Variants of a minibinder against UPF0102 protein D6715_14085

The target is UPF0102 protein D6715_14085 from Calditrichota.

Target sequence: MPGRKQKTGDWGEEVAVRYLLSKGFQILERNYRGEYGGEIDIIAREGNQVVFVEVKSGRTGAYGPPEERITRRKQRQLYKIAGQYIQEHPELKTDFRFDAVIVDGTRNRFEIRHYRNAFYL

Starting binder sequence: MKEVEVIKPREGLTIDVDEKEDYFEVEVKAENGIEAYEDIVYFFKIQGISEANTVEELFEFLKKQGAKVEFIGNKLRITAKIKKLQ

In silico complex, binder last:
Amino acid sequence: MPGRKQKTGDWGEEVAVRYLLSKGFQILERNYRGEYGGEIDIIAREGNQVVFVEVKSGRTGAYGPPEERITRRKQRQLYKIAGQYIQEHPELKTDFRFDAVIVDGTRNRFEIRHYRNAFYL
Amino acid sequence: MKEVEVIKPREGLTIDVDEKEDYFEVEVKAENGIEAYEDIVYFFKIQGISEANTVEELFEFLKKQGAKVEFIGNKLRITAKIKKLQ
């Protein structure tokens, strides 16, 4: 039937989760919401680091590299949300960082680009 | 200088997935089948098609799903209708 195109919801986020698991990350939380708005797509652990992950999916040629598409405003928002998470988990006395995972393409054909330390400050 | 790791299927390998409500329709074409096996295992897993971790587990899974696996010379073609994972 025309008009019925059923894609799974956030297919890119599911791919990103499976990718991170394949690299030995532990998934701690998904879609963690900030008290004042916004959310962090994936919170994970790699060794002794807590990793806050922003996921972008789709044909990223129209979006550019992640460092160009995560504005300073968004970065500050993500830092606030990360701070909220860290305060809620005082047992996590460890370093943290921000990564970006780009799932570039379509459900049928994609590549993954994983940027470690995508931004900081 | 940010570190970037790029993960994509090897040259000569295509994995076409058409997701339906209850199953995946999958077609794999590889110019060199033996060289492509590990990529197929990996990409099937991260796409949520299979839980296999090894080539042996992948072909056992494909057999259970009734997949058609063909070799023409060095080339591999897999066609399958695969029930979705829970």

All structures and effects on binding described here are inferred by computation, and none has been measured.

Candidate 1 carries Lys2Pro, in the binder's N-terminal loop. The modelled interface is essentially unchanged. Lys2 lies against target Ala118 and hydrogen bonds to its backbone, whereas proline, which has no donor to offer, rests on target Tyr115. The new ring contact may offset what is lost. The starting design remains the current lead.

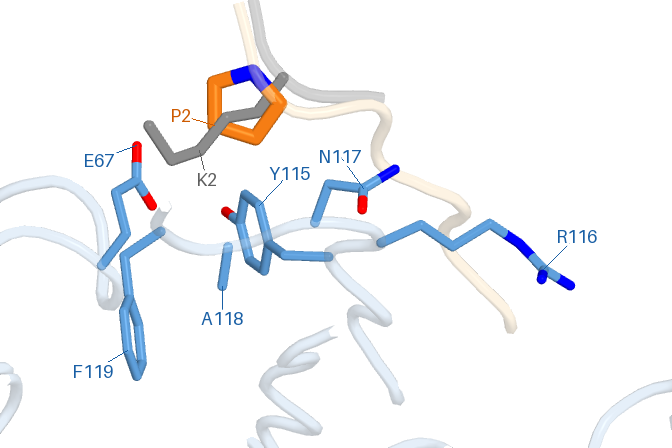
Lys2Pro is shown with target Glu67 and Tyr115 to Phe119, with the old side chain in gray, the new one in orange and the target's residues in blue. The close-ups each come from a single predicted structure, whose polar contacts are dashed; the text goes by what most predictions agree on, which may be fewer bonds.

Candidate 2 makes Lys2His at the same position, and the modelled interface holds about level. Histidine touches target Pro65, Pro66, Glu67, Tyr115 and Ala118, and a hydrogen bond to Glu67 replaces the one to Ala118. Binder Val17 also gains a backbone hydrogen bond to target Asn108. The added contacts bring no clear benefit, perhaps because a chain end contributes little, and the mutation is not kept.

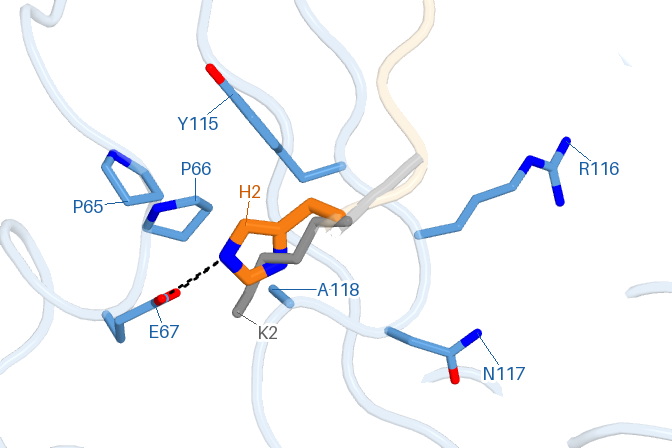
Lys2His is shown with target Pro65 to Glu67 and Tyr115 to Ala118.

Candidate 3 combines Glu3Thr+Val4Tyr+Val6Asp+Glu19Tyr. The modelled interface deteriorates sharply, and the binder can no longer be placed reliably. In the current lead's first strand, Glu3 pairs its backbone with target Arg116, while Val4 and Val6 lie against target Tyr115 and Arg113, respectively. Glu19, in the second strand, forms a salt bridge with target Arg107. Replacing the valines with a bulky ring and a poor strand former could disturb the pairing, and tyrosine cannot keep the salt bridge, but these effects are not separable. The set is dropped.

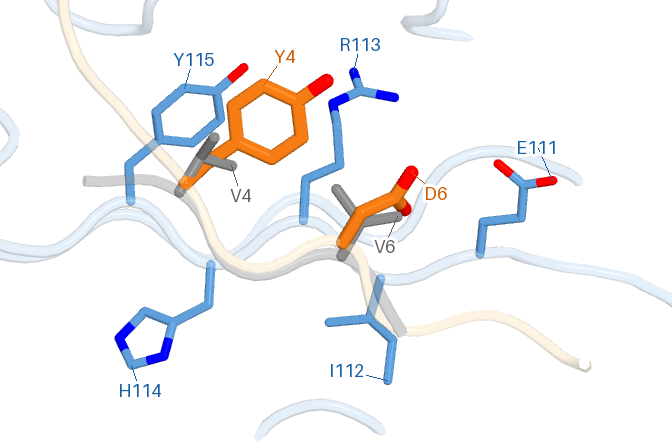
Val4Tyr and Val6Asp are shown with target Glu111 to Tyr115.

With Lys2Asn, candidate 4 leaves the modelled interface much as it was. The shorter, neutral side chain gives up lysine's hydrogen bond to target Ala118 and only grazes the stretch from Tyr115 to Ala118. Since neither adding nor removing contacts here makes much difference, binder position 2 appears permissive. The current lead stands.

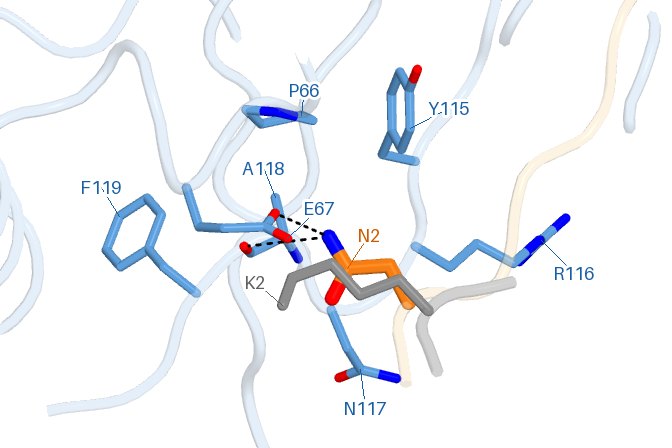
Lys2Asn is shown with target Pro66, Glu67 and Tyr115 to Phe119.

Candidate 5 introduces Gly48Gln in the loop after the binder's first helix, and the modelled interface deteriorates. Glycine hardly reaches target Arg18, whereas glutamine lies against it, and binder Ile46 gains contact with target Val15. These gains do not explain the result. The loop may need a backbone conformation that glycine adopts more easily than other residues. Gly48 is retained.

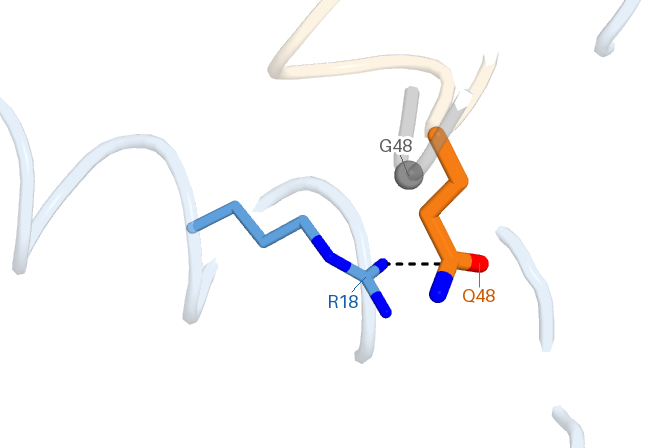
Gly48Gln is shown with target Arg18.

Candidate 6 places Val4Thr in the first strand. The modelled interface deteriorates. Threonine meets target Tyr115 as valine does, but binder Lys2 no longer rests on target Ala118. Valine and threonine have nearly the same shape, so the likely cost is a hydroxyl in place of a methyl group against the aromatic ring. Valine stays.

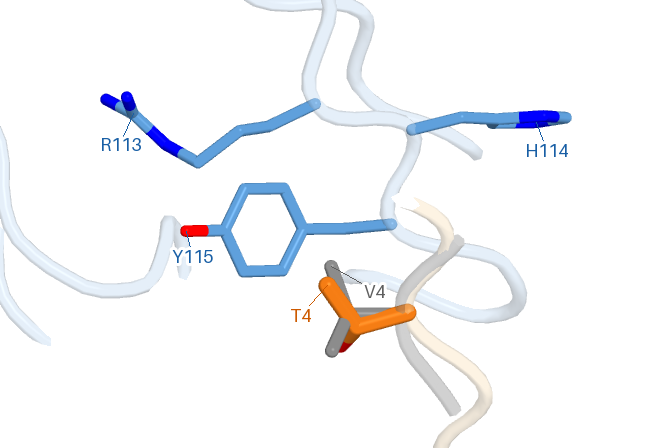
Val4Thr is shown with target Arg113, His114 and Tyr115.

In candidate 7, Gly48Leu, the modelled interface deteriorates. Leucine turns glycine's marginal contact with target Arg18 into a fuller one, and binder Ile7 gains side-chain contact with target Ile112. A polar and a nonpolar replacement thus both reach Arg18 and both fare worse, which suggests that this loop is better off without a side chain. The mutation is discarded.

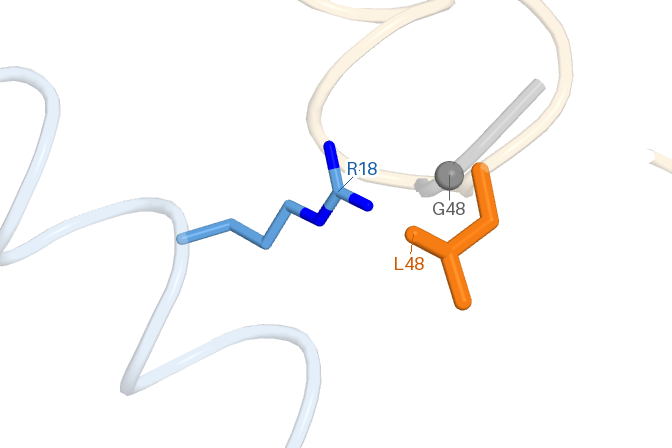
Gly48Leu is shown with target Arg18.

Candidate 8 carries Phe43Met in the first helix, and the modelled interface improves. Phenylalanine has no stable contact with the target, whereas methionine reaches target Phe110. Binder Val6, Ile7 and Pro9 also settle against target Glu111, Ile112 and Arg109, respectively, although the salt bridge from binder Asp16 to Arg109 is lost. The slimmer, flexible side chain may let the helix and first strand fit more closely around Phe110. This candidate becomes the current lead.

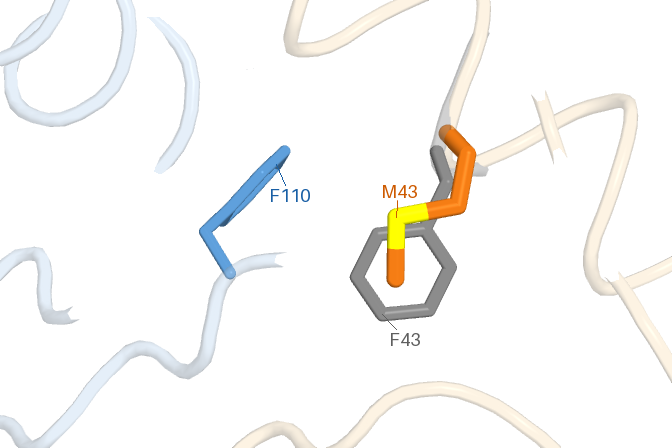
Phe43Met is shown with target Phe110.

Candidate 9 adds Asn32Glu, in a loop ahead of the first helix. The modelled interface deteriorates. Neither residue engages the target steadily, so the contacts offer no explanation. An effect on the binder's own fold is possible, since asparagine suits some turns that glutamate does not. Asn32 is retained.

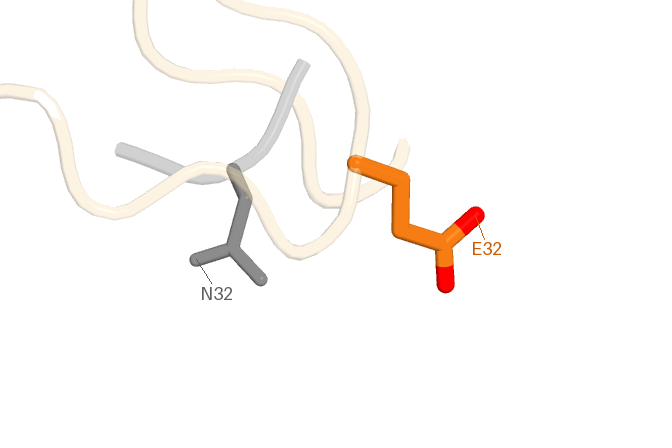
Asn32Glu is shown with the old binder laid onto the new pose and no target residue near enough to draw.

Candidate 10 makes Lys45Leu in the first helix, and the modelled interface improves. Both residues merely brush target Arg18, so no new contact accounts for the gain. Removing a positive charge near the arginine may relieve repulsion, and leucine is well suited to a helix. The current lead now carries Phe43Met+Lys45Leu.

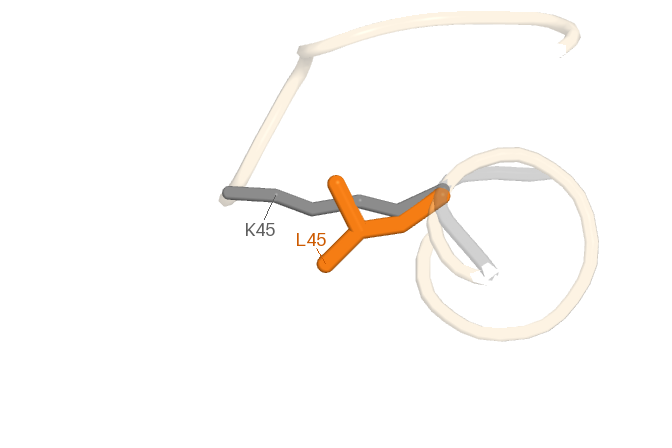
Lys45Leu is shown with no target residue near enough to draw.

Candidate 11 combines Lys2Pro+Tyr37Leu+Ile46Leu+Leu58Phe. The modelled interface improves. In the first helix, Ile46 lies against target Arg18 and Phe110. Leu46 keeps these contacts, reaches target Tyr19 and makes a backbone hydrogen bond to Arg18, while binder Leu13 gains a backbone hydrogen bond to target Arg109. Lys2 has no stable contact in the current lead, and Pro2 only skims target Glu67 and Tyr115 to Ala118. Binder positions 37 and 58, in the first and second helices, have no steady target contact before or after. A better fit at position 46, between the target's helix and strand, is plausible, but no mutation can be credited alone. All four are carried into the current lead.

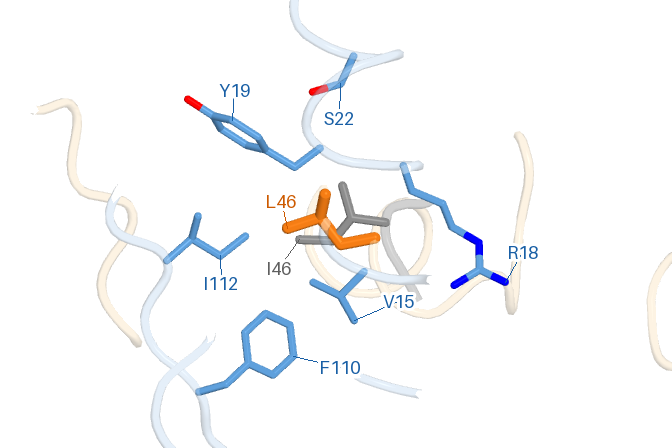
Ile46Leu is shown with target Val15, Arg18, Tyr19, Ser22, Phe110 and Ile112.

With Ile7Asn+Pro9Ala+Asp16Gly+Glu19Ala in candidate 12, the modelled interface deteriorates severely, leaving no dependable binding geometry. In the current lead, Ile7 lies against target Tyr19 and Ile112 and pairs with the Ile112 backbone, and Pro9 in the following loop covers target Arg109 to Glu111. Binder Asp16 only grazes target Asn108, while Glu19 pairs with target Arg107. The mutations remove nonpolar surface and a salt-bridging charge and put a flexible glycine into the second strand, any of which could contribute. None is kept.

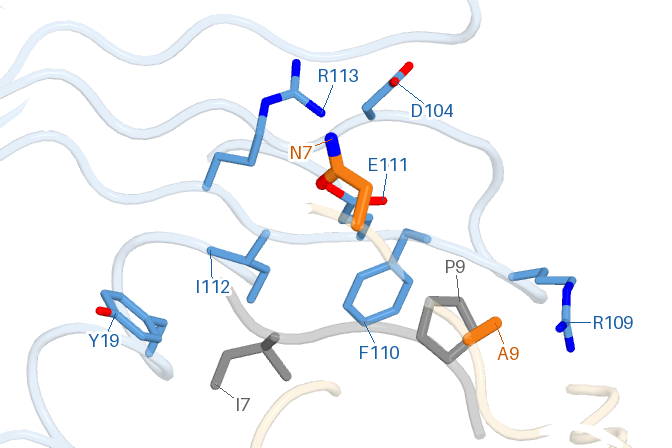
Ile7Asn and Pro9Ala are shown with target Tyr19 and Arg109 to Arg113, with the variant laid onto the earlier design's pose.

Candidate 13 carries Ile15Leu+Asp16Asn+Leu46Val+Gln47Trp. The modelled interface deteriorates greatly, and the binder's placement becomes uncertain. Ile15 and Asp16 scarcely reach target Asn108 in the current lead, but Leu46 and Gln47 both bear on target Phe110, with Leu46 also meeting target Arg18 and Tyr19. A shorter, helix-disfavoring valine beside a much larger tryptophan may spoil this fit, although the strand mutations cannot be excluded. The current lead is unchanged.

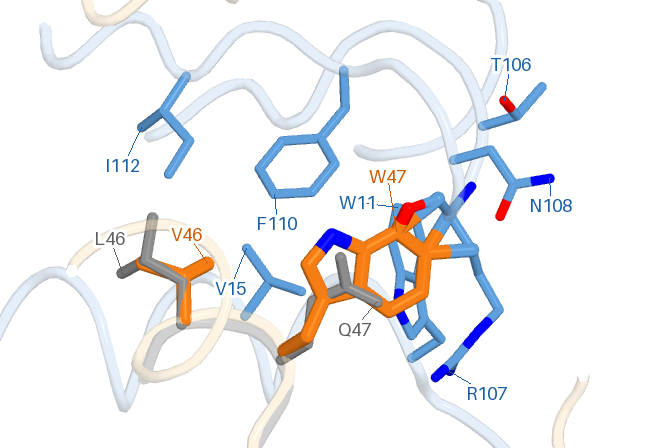
Leu46Val and Gln47Trp are shown with target Trp11, Val15, Thr106 to Asn108, Phe110 and Ile112.

Candidate 14 introduces Glu5Leu+Val6Ile+Arg10Gln+Leu46Glu, and the modelled interface deteriorates so far that no reliable complex is predicted. Binder Glu5 ordinarily hydrogen bonds to target Tyr19, forms a salt bridge with Lys23 and pairs with the His114 backbone. Leucine could preserve only the backbone pairing. Glutamate at position 46 would bring charge to where leucine meets the rings of target Tyr19 and Phe110. These changes look more disruptive than those at Val6, which rests on target Glu111 and Arg113, or at Arg10, a loop residue that just reaches target Arg109, but none is tested alone. The set is dropped.

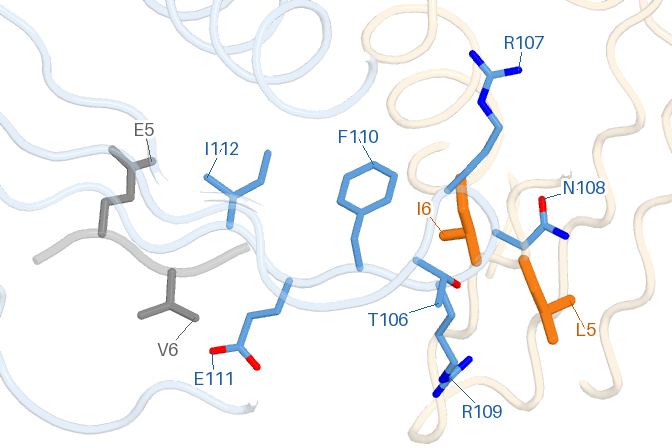
Glu5Leu and Val6Ile are shown with target Thr106 to Ile112, with the variant laid onto the earlier design's pose.

For candidate 15, Leu45Lys+Leu46Ile+Gln47Tyr+Ile72Val, the modelled interface deteriorates sharply. Lys45 returns a positive charge near target Arg18 and loses a faint contact with Ser22. Ile46 keeps all of leucine's contacts, so these are not unique to leucine. Tyr47 stays on target Phe110 and adds contact with Asn108, including a hydrogen bond to its backbone, while position 72 in the fourth strand has no steady target contact with either residue. Binder Asp16 regains its salt bridge with target Arg109, but Val6 comes away from target Glu111, and Pro9 from Arg109 and Phe110. This looser packing may outweigh the polar gains, though the mutation responsible is not isolated. The current lead stands.

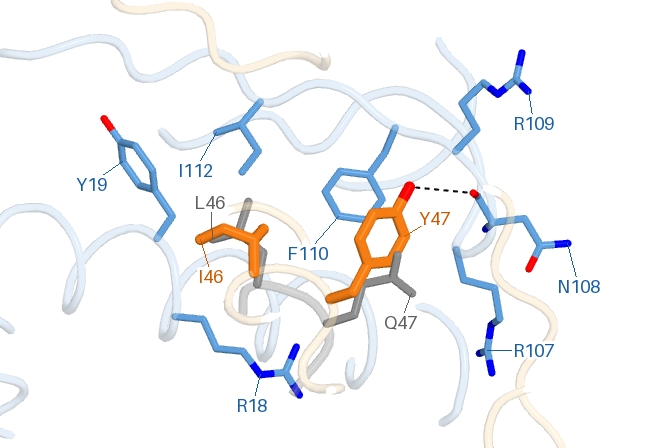
Leu46Ile and Gln47Tyr are shown with target Arg18, Tyr19, Arg107 to Phe110 and Ile112.

Candidate 16 places Ile15Tyr in the second strand, with no appreciable change in the modelled interface. Tyrosine, like isoleucine, only brushes target Asn108. Binder Met43 recovers a contact with target Phe110 that has lapsed in the current lead, and Gln47 meets target Arg107, but Leu13 loses its backbone hydrogen bond to target Arg109. These shifts may cancel out, and the mutation is not adopted.

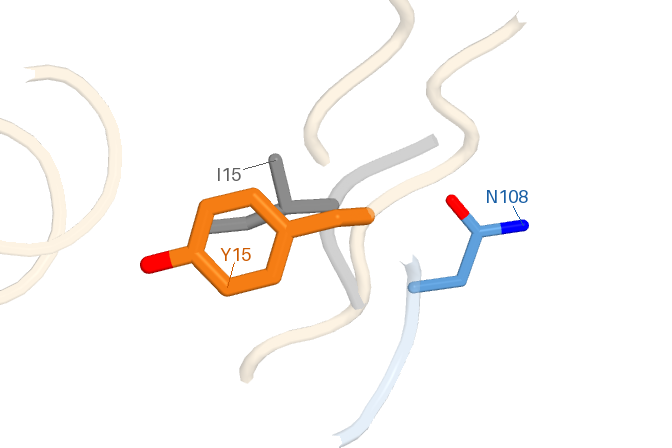
Ile15Tyr is shown with target Asn108.

Candidate 17 makes Ile7Val in the first strand. The modelled interface stays about the same. Valine preserves the contacts with target Tyr19 and Ile112 as well as the backbone pairing, so a slightly smaller beta-branched nonpolar residue appears sufficient. The current lead keeps Ile7.

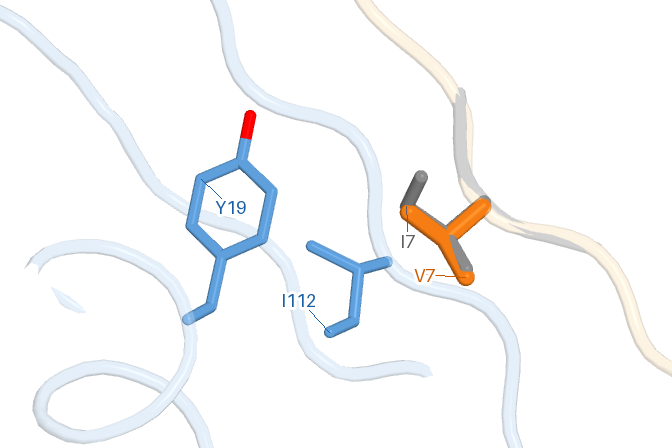
Ile7Val is shown with target Tyr19 and Ile112.

Candidate 18 combines Pro2Lys+Ile7Val+Lys8Asn+Asp16Tyr. The modelled interface deteriorates severely, and the new contacts cannot be assigned with confidence. Ile7Val is neutral alone, and lysine and proline at position 2 perform alike in the starting design. Suspicion therefore falls on Lys8Asn, which shortens a loop side chain resting on target Glu111, on Asp16Tyr, which adds bulk near target Asn108, or on the combination. The set is not kept.

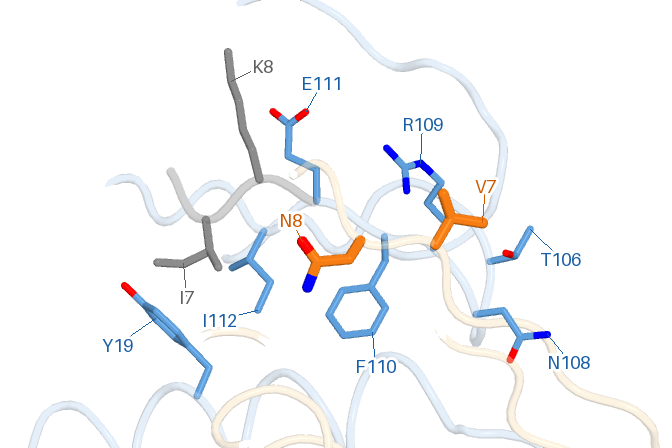
Ile7Val and Lys8Asn are shown with target Tyr19, Thr106 and Asn108 to Ile112, with the variant laid onto the earlier design's pose.

The best-ranked design in the series is candidate 11, which differs from the start by Lys2Pro+Tyr37Leu+Phe43Met+Lys45Leu+Ile46Leu+Leu58Phe. Its modelled interface improves greatly on that of the starting design and is predicted with confidence.

Final binder sequence: MPEVEVIKPREGLTIDVDEKEDYFEVEVKAENGIEALEDIVYMFLLQGISEANTVEEFFEFLKKQGAKVEFIGNKLRITAKIKKLQ

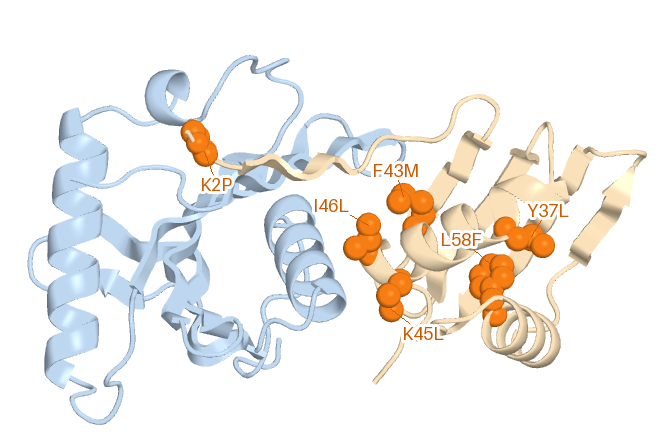
The whole final complex is shown with the target in pale blue, the binder in pale orange and the side chains that differ from the start as orange spheres.

Against this target, the predictions favor a binder whose first strand pairs with a target strand, joining the backbones of binder residues 3, 5 and 7 to target Arg116, His114 and Ile112. Along it they favor valine at position 4 against target Tyr115, and isoleucine or valine at position 7 against target Tyr19 and Ile112. The best design also keeps Val6, Lys8 and Pro9 packed along target Arg109 to Arg113, acidic residues at positions 5 and 19 for target Lys23 and Arg107, and backbone hydrogen bonds from Leu13 and Val17 to target Arg109 and Asn108. From its first helix, Tyr42 hydrogen bonds to target Ser22, nonpolar Leu46 spans target Arg18, Tyr19 and Phe110, and Gln47 adjoins Phe110. None of these further side chains is tested singly.

Single mutations support flexible methionine over phenylalanine at binder position 43 and uncharged leucine over lysine at 45, while position 2 tolerates varied residues and 15 accepts tyrosine. The predictions disfavor threonine at 4, glutamate at 32 and replacing Gly48, even when the replacement adds contact. They also disfavor, on the weaker evidence of combined mutations, polar residues at 6 and 7, loss of the acids at 5 and 19, a smaller or charged residue at 46 and a large aromatic one at 47.